Antibody Fv variants against the transcriptional regulator TrmB

The target is the sugar-specific transcriptional regulator TrmB from Haloferacales, and the sequence used may be just one domain of it. The starting antibody Fv sits on a site made of a charged helix and nearby strands and loops that mix charged and hydrophobic side chains. Every structure and every effect on binding described here is computed, not measured.

Target sequence: MVTTHADAANTPDAAAAEVDAETPMTQLPDGVSSPRAKLVYLYLATHGAVCEDALCDGLSMKRISLYSILKTLREAGHVEKLDGRYALV

Starting Fv: VH: QVQLVQSGAEVKKPGASVKVSCKASGYNFTRRAINWMRQAPGQGLEWMGWIYAKYDMIKYADKFQGRVTFTLDTSISTAYMELSRLRSDDTAVYYCARPDRYPTGLLYWGQGTLVTVSS VL: DVVMTQSPLSLPVTLGQPASISCRSSQSLLEDDPDSDLHWYLQKPGQSPQLLIYKVSNRASGVPDRFSGSGSGTDFTLKISRVEAEDVGVYYCMQRLDGPPTFGQGTKLEIK

Co-folded model of the target and the binder:
């Protein structure tokens, strides 16, 4: 099986354009406004699909705060939960 | 327009394997999980698992663990489901489906592939 | 696994009359949890399932407004305000908690 994300199956488009979902700080989607939400978003952009424990540890963030931020990001359509891991949409 | 087109019907003997394909078009194939379901004749829907190319993740339903394998060929935007050691009660229509971008409901479904297992 | 129980399993309805289908989950599906979703599908005769309602009460694109969903916790309902001939088929609820999704057994709607 060949698994390739980069550009292969479609013509490159804006997101290539499909560039993957990883986004530098200056390219954050609209509506990711709080500093902590930006940190969570960028951490996921850098690390891929990450479990809650790794997010807490990597960001030195309390679980209650992280849960609230992840819930907001999921409701906004920016983050999804995949088998116990969080990933950018 | 998003489309999922599956391979044609198959007839197999018990003990054989079957490999069903699901060719996707109209979206970035790697950015959505492909889910597999089946429906035995006259029965309800049963989830078999999903495969997600972007994150190289696969989840199998417990019932099928050890008998089912999901693979992808991203160069042709095609997902595959292979079920081994077939039994007569594996006779079913097999579906691939994917969610919409944000809500988790399965919005796009393939047309189904009938697999008949008979001696 | 979360068990989804639908009732009735068979639903004969007169054209133009309302219909109601119940779905109950073995575990609570919390409304404010994005991972805790309840969806409704219609499978018309000879067709693949189609999404009708997602996240309890949201109609999928192209679904007529005579379809509505409601509920919370363990009890969910799909209503059709006026049944039409094209509504014939089998209706499934599907849950998604943080685990494998599961379907109800289906409710076969027929015109009597």
């Amino acid at each position: 099986m060949v698994t390739t994300h980069a550009d292969a199956a479609n013509t490159p488009d804006a997101a290539a354009a499909e560039v993957d979902a990883e986004t530098p700080m200056t390219q954050l989607p609209d509506g990711v406004s709080s500093p902590r939400a930006k940190l969570v978003y960028l951490y996921l952009a850098t690390h891929g699909a990450v479990c809650e424990d790794a997010l807490c540890d990597g960001l030195s963030m309390k679980r209650i705060s992280l849960y609230s931020i992840l819930k907001t990001l999921r409701e906004a359509g920016h983050v999804e939960k995949l088998d116990g891991r969080y990933a950018l949409v | 327009q998003v489309q999922l087109v599956q391979s044609g019907a198959e007839v197999k003997k018990p003990g054989a394997s079957v490999k069903v394909s699901c060719k996707a078009s109209g979206y970035n194939f790697t950015r959505r999980a492909i889910n597999w379901m089946r429906q035995a004749p006259g029965q309800g829907l049963e989830w078999m698992g999903w495969i997600y190319a972007k994150y190289d993740m696969i989840k199998y339903a417990d019932k099928f663990q050890g008998r089912v394998t999901f693979t992808l060929d991203t160069s042709i935007s095609t997902a595959y489901m292979e079920l081994s050691r077939l039994r007569s009660d594996d006779t079913a229509v097999y579906y691939c489906a994917r969610p919409d971008r944000y809500p988790t409901g399965l919005l796009y479904w393939g047309q189904g592939t009938l697999v008949t297992v008979s001696s | 696994d979360v068990v989804m129980t639908q009732s009735p399993l068979s639903l004969p309805v007169t054209l133009g009359q309302p219909a109601s289908i119940s779905c109950r989950s073995s575990q609570s599906l919390l409304e404010d949890d994005p991972d805790s979703d309840l969806h409704w599908y219609l499978q018309k005769p000879g067709q693949s399932p189609q999404l009708l309602i997602y996240k309890v009460s949201n109609r999928a694109s192209g679904v007529p407004d005579r379809f509505s969903g409601s509920g919370s916790g363990t009890d969910f309902t799909l209503k059709i305000s006026r049944v039409e001939a094209e509504d014939v088929g089998v209706y499934y609820c599907m849950q998604r908690l943080d685990g494998p999704p599961t379907f109800g057994q289906g409710t076969k709607l027929e015109i009597k």

Binder residues are labelled HC (heavy chain) or LC (light chain), and unlabelled residues are the target's. Numbering is sequential along each chain and follows no antibody scheme. Each variant is compared with the baseline, the best design so far.

At the start, CDR-H2 covers the strands: HC Tyr52 hydrogen-bonds to Glu80, HC Tyr55 lies against Gly48, Ala49, Leu82 and Ala87, and HC Lys59 pairs with Asp83. LC Asp33 and LC Asp35 form salt bridges with Arg74 on the helix, while LC Asp98 pairs with Lys81.

LC D33S, in CDR-L1, leaves predicted binding about the same. Serine gives up the salt bridge and only grazes Arg74, and the pose shifts so that HC Trp50 leaves Asp83. LC Asp35 may be enough to satisfy the arginine. The swap is not kept.

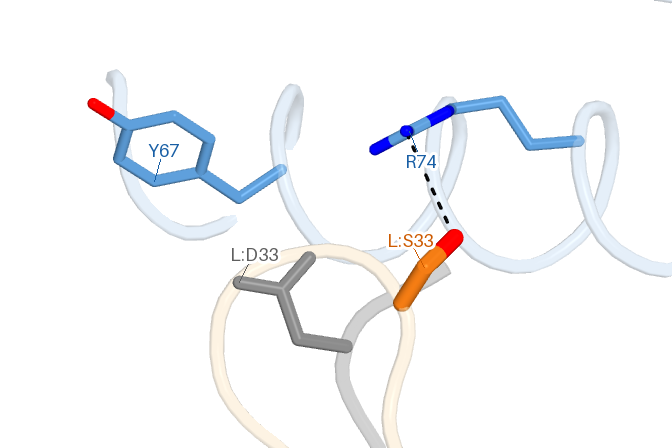
LC D33S near Tyr67 and Arg74, with the old side chain gray, the new one orange and target residues blue. The close-ups each come from a single predicted structure, whose polar contacts are dashed; the description keeps to bonds found in a majority of the models.

HC Y102R, in CDR-H3, is level with the baseline by the score. The tyrosine rests against Arg74, Glu75 and Gly77 and hydrogen-bonds to the Glu75 backbone, whereas arginine, in a shifted pose, just brushes Glu75, Ala76 and Gly77. The contacts do not explain why this loss costs so little. Tyrosine stays.

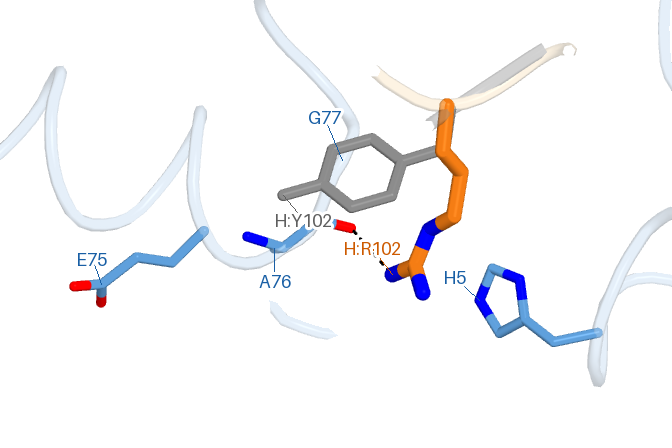
HC Y102R with His5, Glu75, Ala76 and Gly77, the old binder overlaid on the new pose.

LC D35N, in CDR-L1, is predicted to be tolerated, with no gain to carry forward. The neutral amide loses the Arg74 salt bridge and lies loosely by Lys71 and Glu75 as the pose moves. Either of the aspartates facing Arg74 seems dispensable while the other remains.

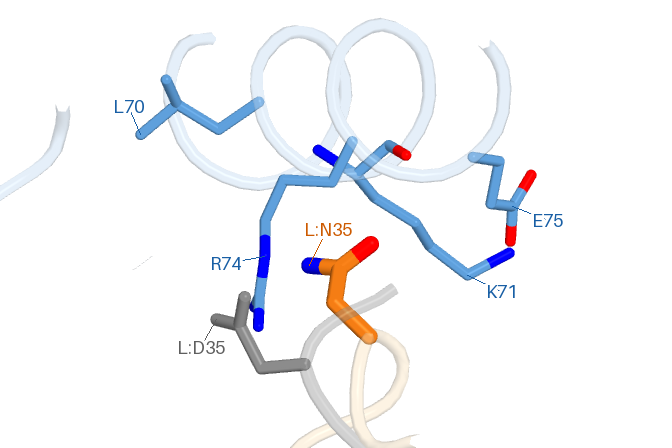
LC D35N with Leu70, Lys71, Arg74 and Glu75, the old binder overlaid on the new pose.

HC Y27F with LC D35K makes little difference to predicted binding. In CDR-H1, HC Phe27 skims Glu18, where tyrosine had no stable contact. The lysine reverses the charge beside Arg74 and finds no partner, while the shifted pose lets LC Asp98 hydrogen-bond to the Asp83 backbone. Gains and losses may cancel, and the baseline stands.

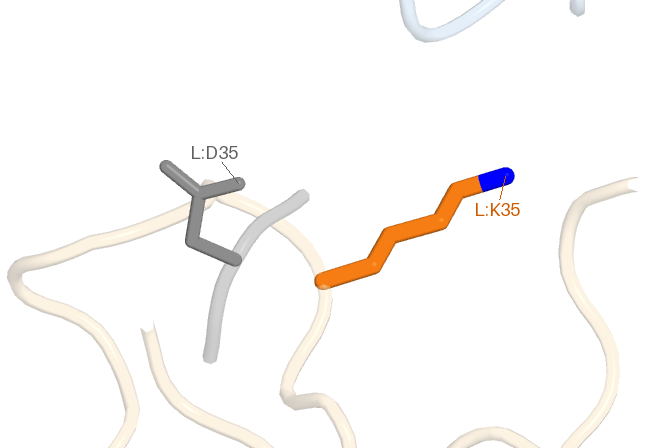
LC D35K, the old binder overlaid on the new pose, with no target residue near enough to draw.

HC F29H, in CDR-H1, is neither a better nor a poorer predicted binder. Neither ring holds a contact with the target, which may be why the added polarity matters little. A change of pose brings HC Pro103 against Val89, but the swap is not retained.

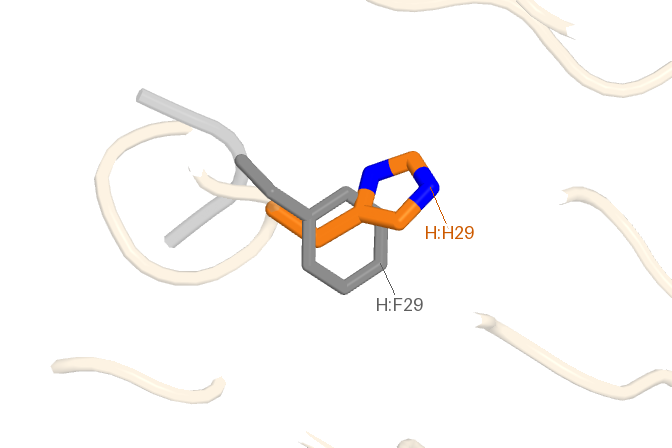
HC F29H, with no target residue near enough to draw.

With HC K54R and LC P100R, predicted binding is stronger, and the pair enters the baseline. HC Arg54, in CDR-H2, lightly touches Leu88 and Val89, much as lysine did Asp20 and Leu88. LC Arg100, in CDR-L3, just reaches Asp83, which proline did not.

The pose also moves. LC Arg96 pairs with Glu80, and LC Asp98 trades its packing against Lys81 for hydrogen bonds to the Asp83 backbone, while HC Trp50 leaves Asp83 and HC Tyr55 leaves Leu82. Replacing proline with a cation may help CDR-L3 settle on this acidic stretch, but neither swap can be credited alone.

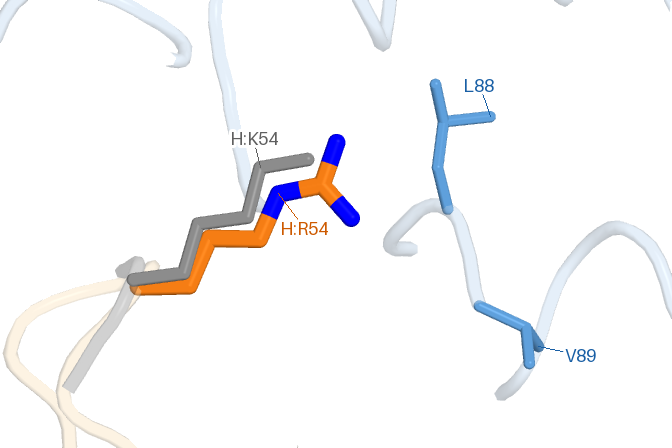
HC K54R with Leu88 and Val89, the old binder overlaid on the new pose.

HC I51K with LC D33T is a poorer predicted binder and is dropped. Lysine loses the faint contact that the CDR-H2 isoleucine has with Thr4, and threonine replaces a salt bridge with glancing contacts to Tyr67 and Arg74. In the altered pose, LC Pro34 and LC Asp35 also release Arg74. Since serine is tolerated at LC position 33, lost charge alone is an unlikely cause; threonine's branching or the new lysine may be responsible.

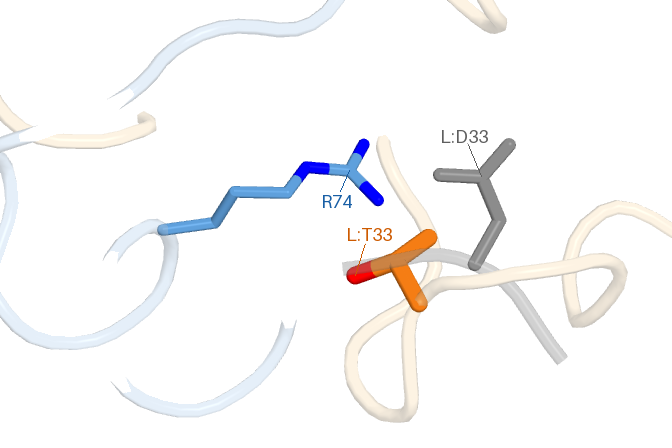
LC D33T beside Arg74.

HC R54F/D56L is predicted to be severely damaging and is discarded. In the baseline, HC Arg54 grazes Leu88 and Val89, and HC Asp56 lies against Thr4. The variant cannot be placed reliably on the target, so its contacts are unknown. Putting hydrophobic residues in place of the charges flanking HC Tyr55 may disturb how CDR-H2 presents that ring.

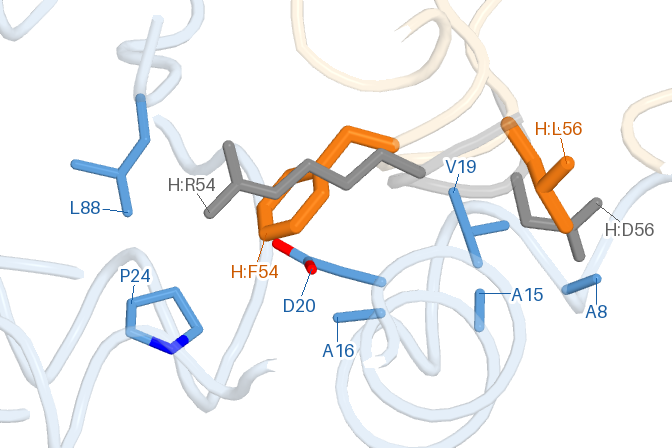
HC R54F/D56L with Ala8, Ala15, Ala16, Val19, Asp20, Pro24 and Leu88.

HC A33P with LC A60L is superior by the score and becomes the baseline. In CDR-L2, leucine reaches Pro12, which alanine did not, making a natural nonpolar pairing with the proline ring. As the pose adjusts, HC Asp100 also meets Pro12, and HC Tyr102 settles against Ala9 and Asn10. A broader hold on the target's N-terminal segment probably explains the gain. HC position 33 has no lasting contact before or after, though proline could contribute by stiffening CDR-H1.

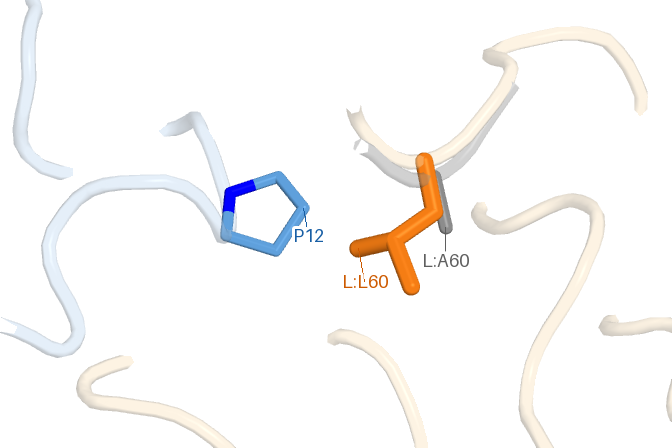
LC A60L with Pro12, the old binder overlaid on the new pose.

LC D37S, in CDR-L1, is predicted to be advantageous and is carried forward. Neither side chain steadily touches the target, so the effect appears indirect. Glu80 exchanges its salt bridge with LC Arg96 for one with HC Arg32 and gains a hydrogen bond from HC Tyr52, while HC Tyr102 leaves Asn10. Removing a negative charge may suit this acidic target, although the contacts do not show how the rearrangement arises.

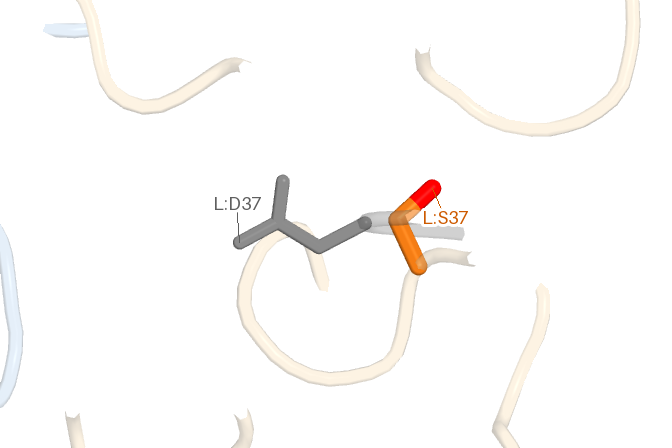
LC D37S, with no target residue near enough to draw.

With HC Y55F/D100N, predicted binding is much weaker, and the baseline holds. Phenylalanine still covers Gly48, Ala49 and Ala87 and adds Leu82, but it lacks the hydroxyl and loses the hydrogen bond to the Leu88 backbone. In CDR-H3, asparagine loses the aspartate's contact with Pro12 and its bond to the Asp13 backbone. The pose shifts, HC Arg31 switches from Asp20 to Glu22, HC Arg32 leaves Glu80, and HC Arg101 leaves Glu18. Either swap could be the cause.

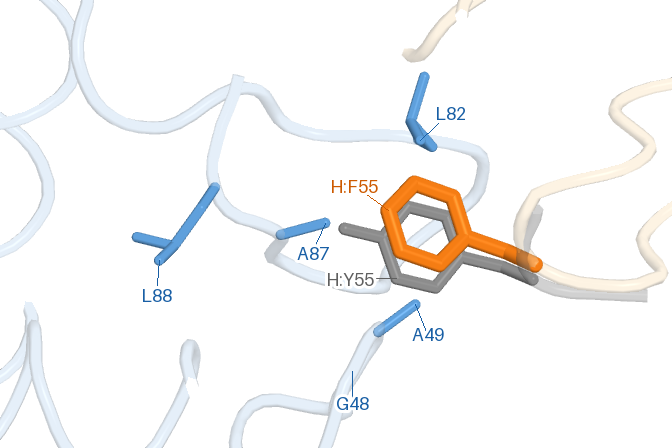
HC Y55F with Gly48, Ala49, Leu82, Ala87 and Leu88.

HC Y55F/L107A is far inferior by the score and is set aside. Phenylalanine again keeps the packing without the Leu88 bond, and alanine in CDR-H3 loses leucine's light contact with Pro12, Asp13 and Ala14. Salt bridges from HC Arg31 to Asp20, HC Arg32 to Glu80 and HC Arg98 to Glu18 vanish in the new pose. Both variants bearing HC Y55F fare badly, which suggests that the hydroxyl helps position the binder, though that swap is not tested alone.

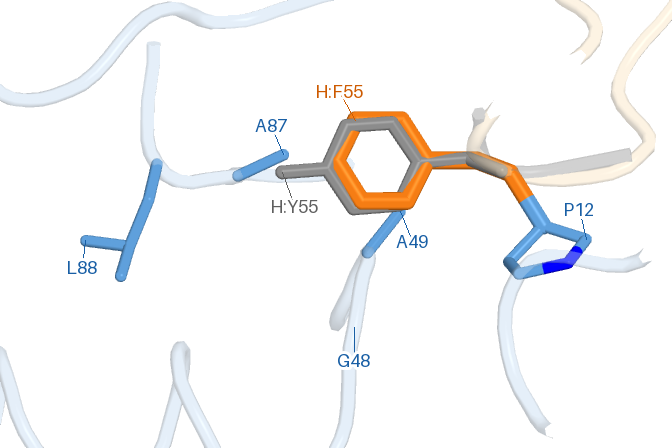
HC Y55F with Pro12, Gly48, Ala49, Ala87 and Leu88, the old binder overlaid on the new pose.

LC D98N, in CDR-L3, is a much poorer predicted binder, so aspartate stays. The aspartate nestles against Asp83 and hydrogen-bonds to the backbone of Asp83 and Gly84. Asparagine removes a close pairing of like charges, yet keeps only marginal contact with Lys81 and Asp83. Elsewhere, HC Met57 gains Leu82 and HC Arg31 loses Asp20. A carboxylate is a better hydrogen-bond acceptor than an amide, and its grip on this loop apparently outweighs the repulsion.

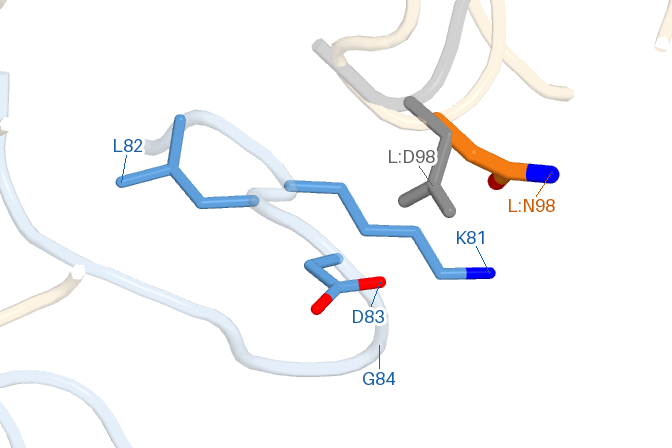
LC D98N with Lys81, Leu82, Asp83 and Gly84.

HC R31L/Y55R is predicted to be highly damaging and is not adopted. No dependable pose emerges, so only the old contacts offer clues. Leucine in CDR-H1 cannot form the salt bridge with Asp20, and a flexible, charged arginine seems a poor substitute for a ring lying on Gly48, Ala49 and Ala87. Their shares of the loss cannot be separated.

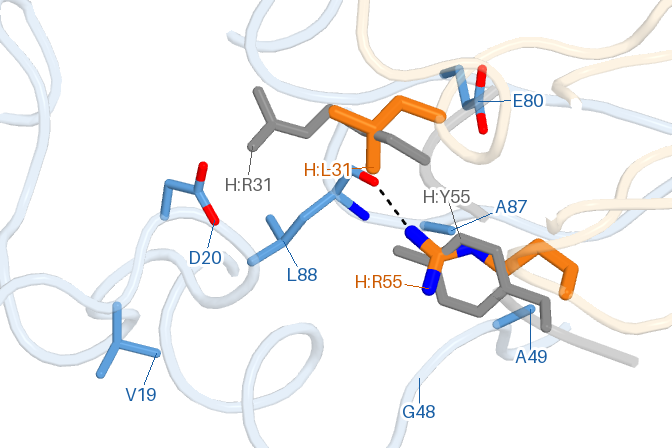
HC R31L/Y55R with Val19, Asp20, Gly48, Ala49, Glu80, Ala87 and Leu88.

HC R101N with LC Y54Q leaves predicted binding essentially unchanged. The CDR-H3 arginine lies along Glu18 and bonds to the Ala17 backbone, whereas asparagine merely brushes Val89. Glutamine gives up the framework tyrosine's contact with Pro12. The pose moves and the Asp20 and Glu18 salt bridges go too, suggesting that these contacts are individually modest. Neither swap is kept.

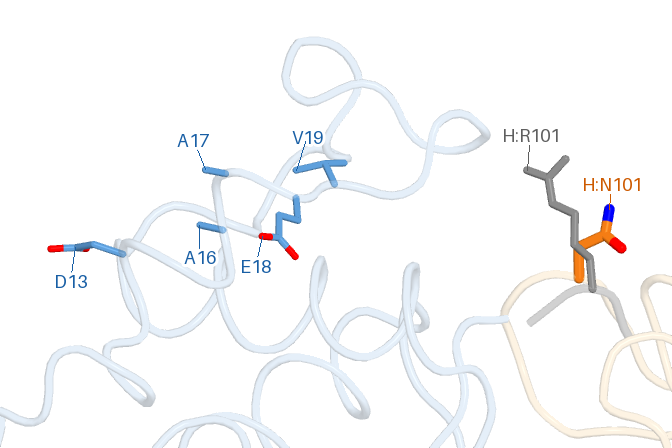
HC R101N with Asp13, Ala16, Ala17, Glu18 and Val19.

HC L107A with LC D35N is predicted to be tolerated but does not displace the baseline. Alanine withdraws from Pro12, Asp13 and Ala14, and asparagine loses the Arg74 salt bridge. HC Arg32 and HC Arg98 also release Glu80 and Glu18, perhaps cheaply because water competes well for surface charges. The tolerance of HC L107A here points further to the lost hydroxyl as the trouble in HC Y55F/L107A.

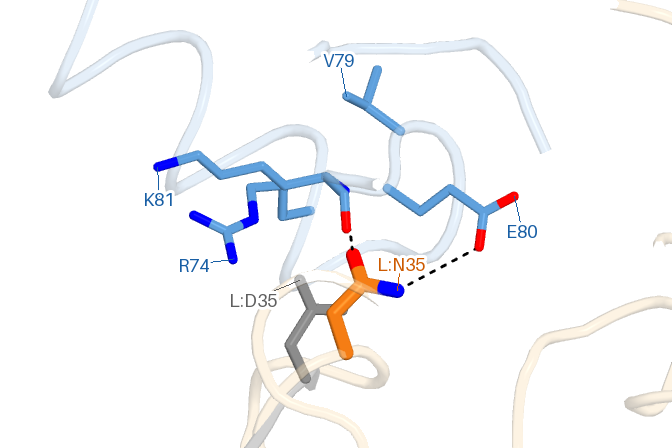
LC D35N with Arg74, Val79, Glu80 and Lys81.

For HC T30V/Y52L, predicted binding is weaker, and the baseline is retained. HC position 30, in CDR-H1, has no stable contact with either side chain. HC Leu52 cannot make the tyrosine's hydrogen bond to Glu80 and scarcely reaches Leu82. As the pose shifts, HC Pro33 and HC Met57 close on Leu82 and HC Arg101 bonds to the Gly77 backbone, but the Asp20 and Glu80 salt bridges and the bond from HC Tyr55 to Leu88 are lost. Removing the tyrosine is the likelier cause, though it is not isolated.

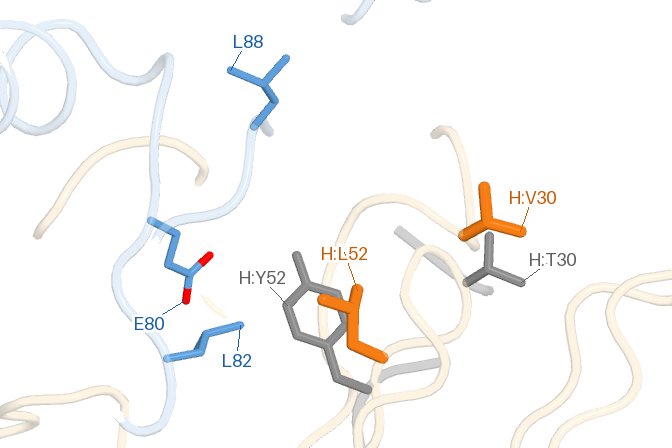
HC T30V/Y52L with Glu80, Leu82 and Leu88.

The best design overall carries HC A33P/K54R and LC D37S/A60L/P100R. It is a far better predicted binder than the starting Fv, and its interface is modelled with moderate confidence.

Final Fv: VH: QVQLVQSGAEVKKPGASVKVSCKASGYNFTRRPINWMRQAPGQGLEWMGWIYARYDMIKYADKFQGRVTFTLDTSISTAYMELSRLRSDDTAVYYCARPDRYPTGLLYWGQGTLVTVSS VL: DVVMTQSPLSLPVTLGQPASISCRSSQSLLEDDPDSSLHWYLQKPGQSPQLLIYKVSNRLSGVPDRFSGSGSGTDFTLKISRVEAEDVGVYYCMQRLDGRPTFGQGTKLEIK

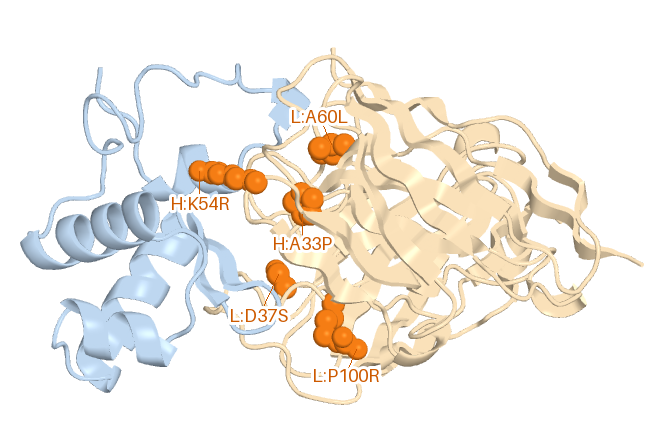
The whole final complex, with the target pale blue, the binder pale orange and side chains that differ from the start as orange spheres.

The predictions favor a binder that hydrogen-bonds to the target's backbone in and around its C-terminal strands. The clearest requirement is aspartate at LC position 98, against Asp83 and Gly84. Paired swaps also support tyrosines at HC positions 55 and 52, where the rings cover nonpolar surface and the hydroxyls can reach the Leu88 backbone and Glu80 respectively. Around this core, the favored design has arginines at HC position 54, now bonded to the Leu88 backbone, and at LC position 100. It also has a leucine at LC position 60 against Pro12, introduced with proline at HC position 33, and a small neutral residue at LC position 37.

The salt bridges to Glu18, Asp20, Arg74 and Glu80 look more negotiable, since each can be lost in some variant without a predicted penalty. The predictions argue against replacing LC Asp98 with its amide, removing either of those CDR-H2 tyrosines, making both neighbors of HC Tyr55 hydrophobic, or loosening the whole of CDR-L1 from Arg74.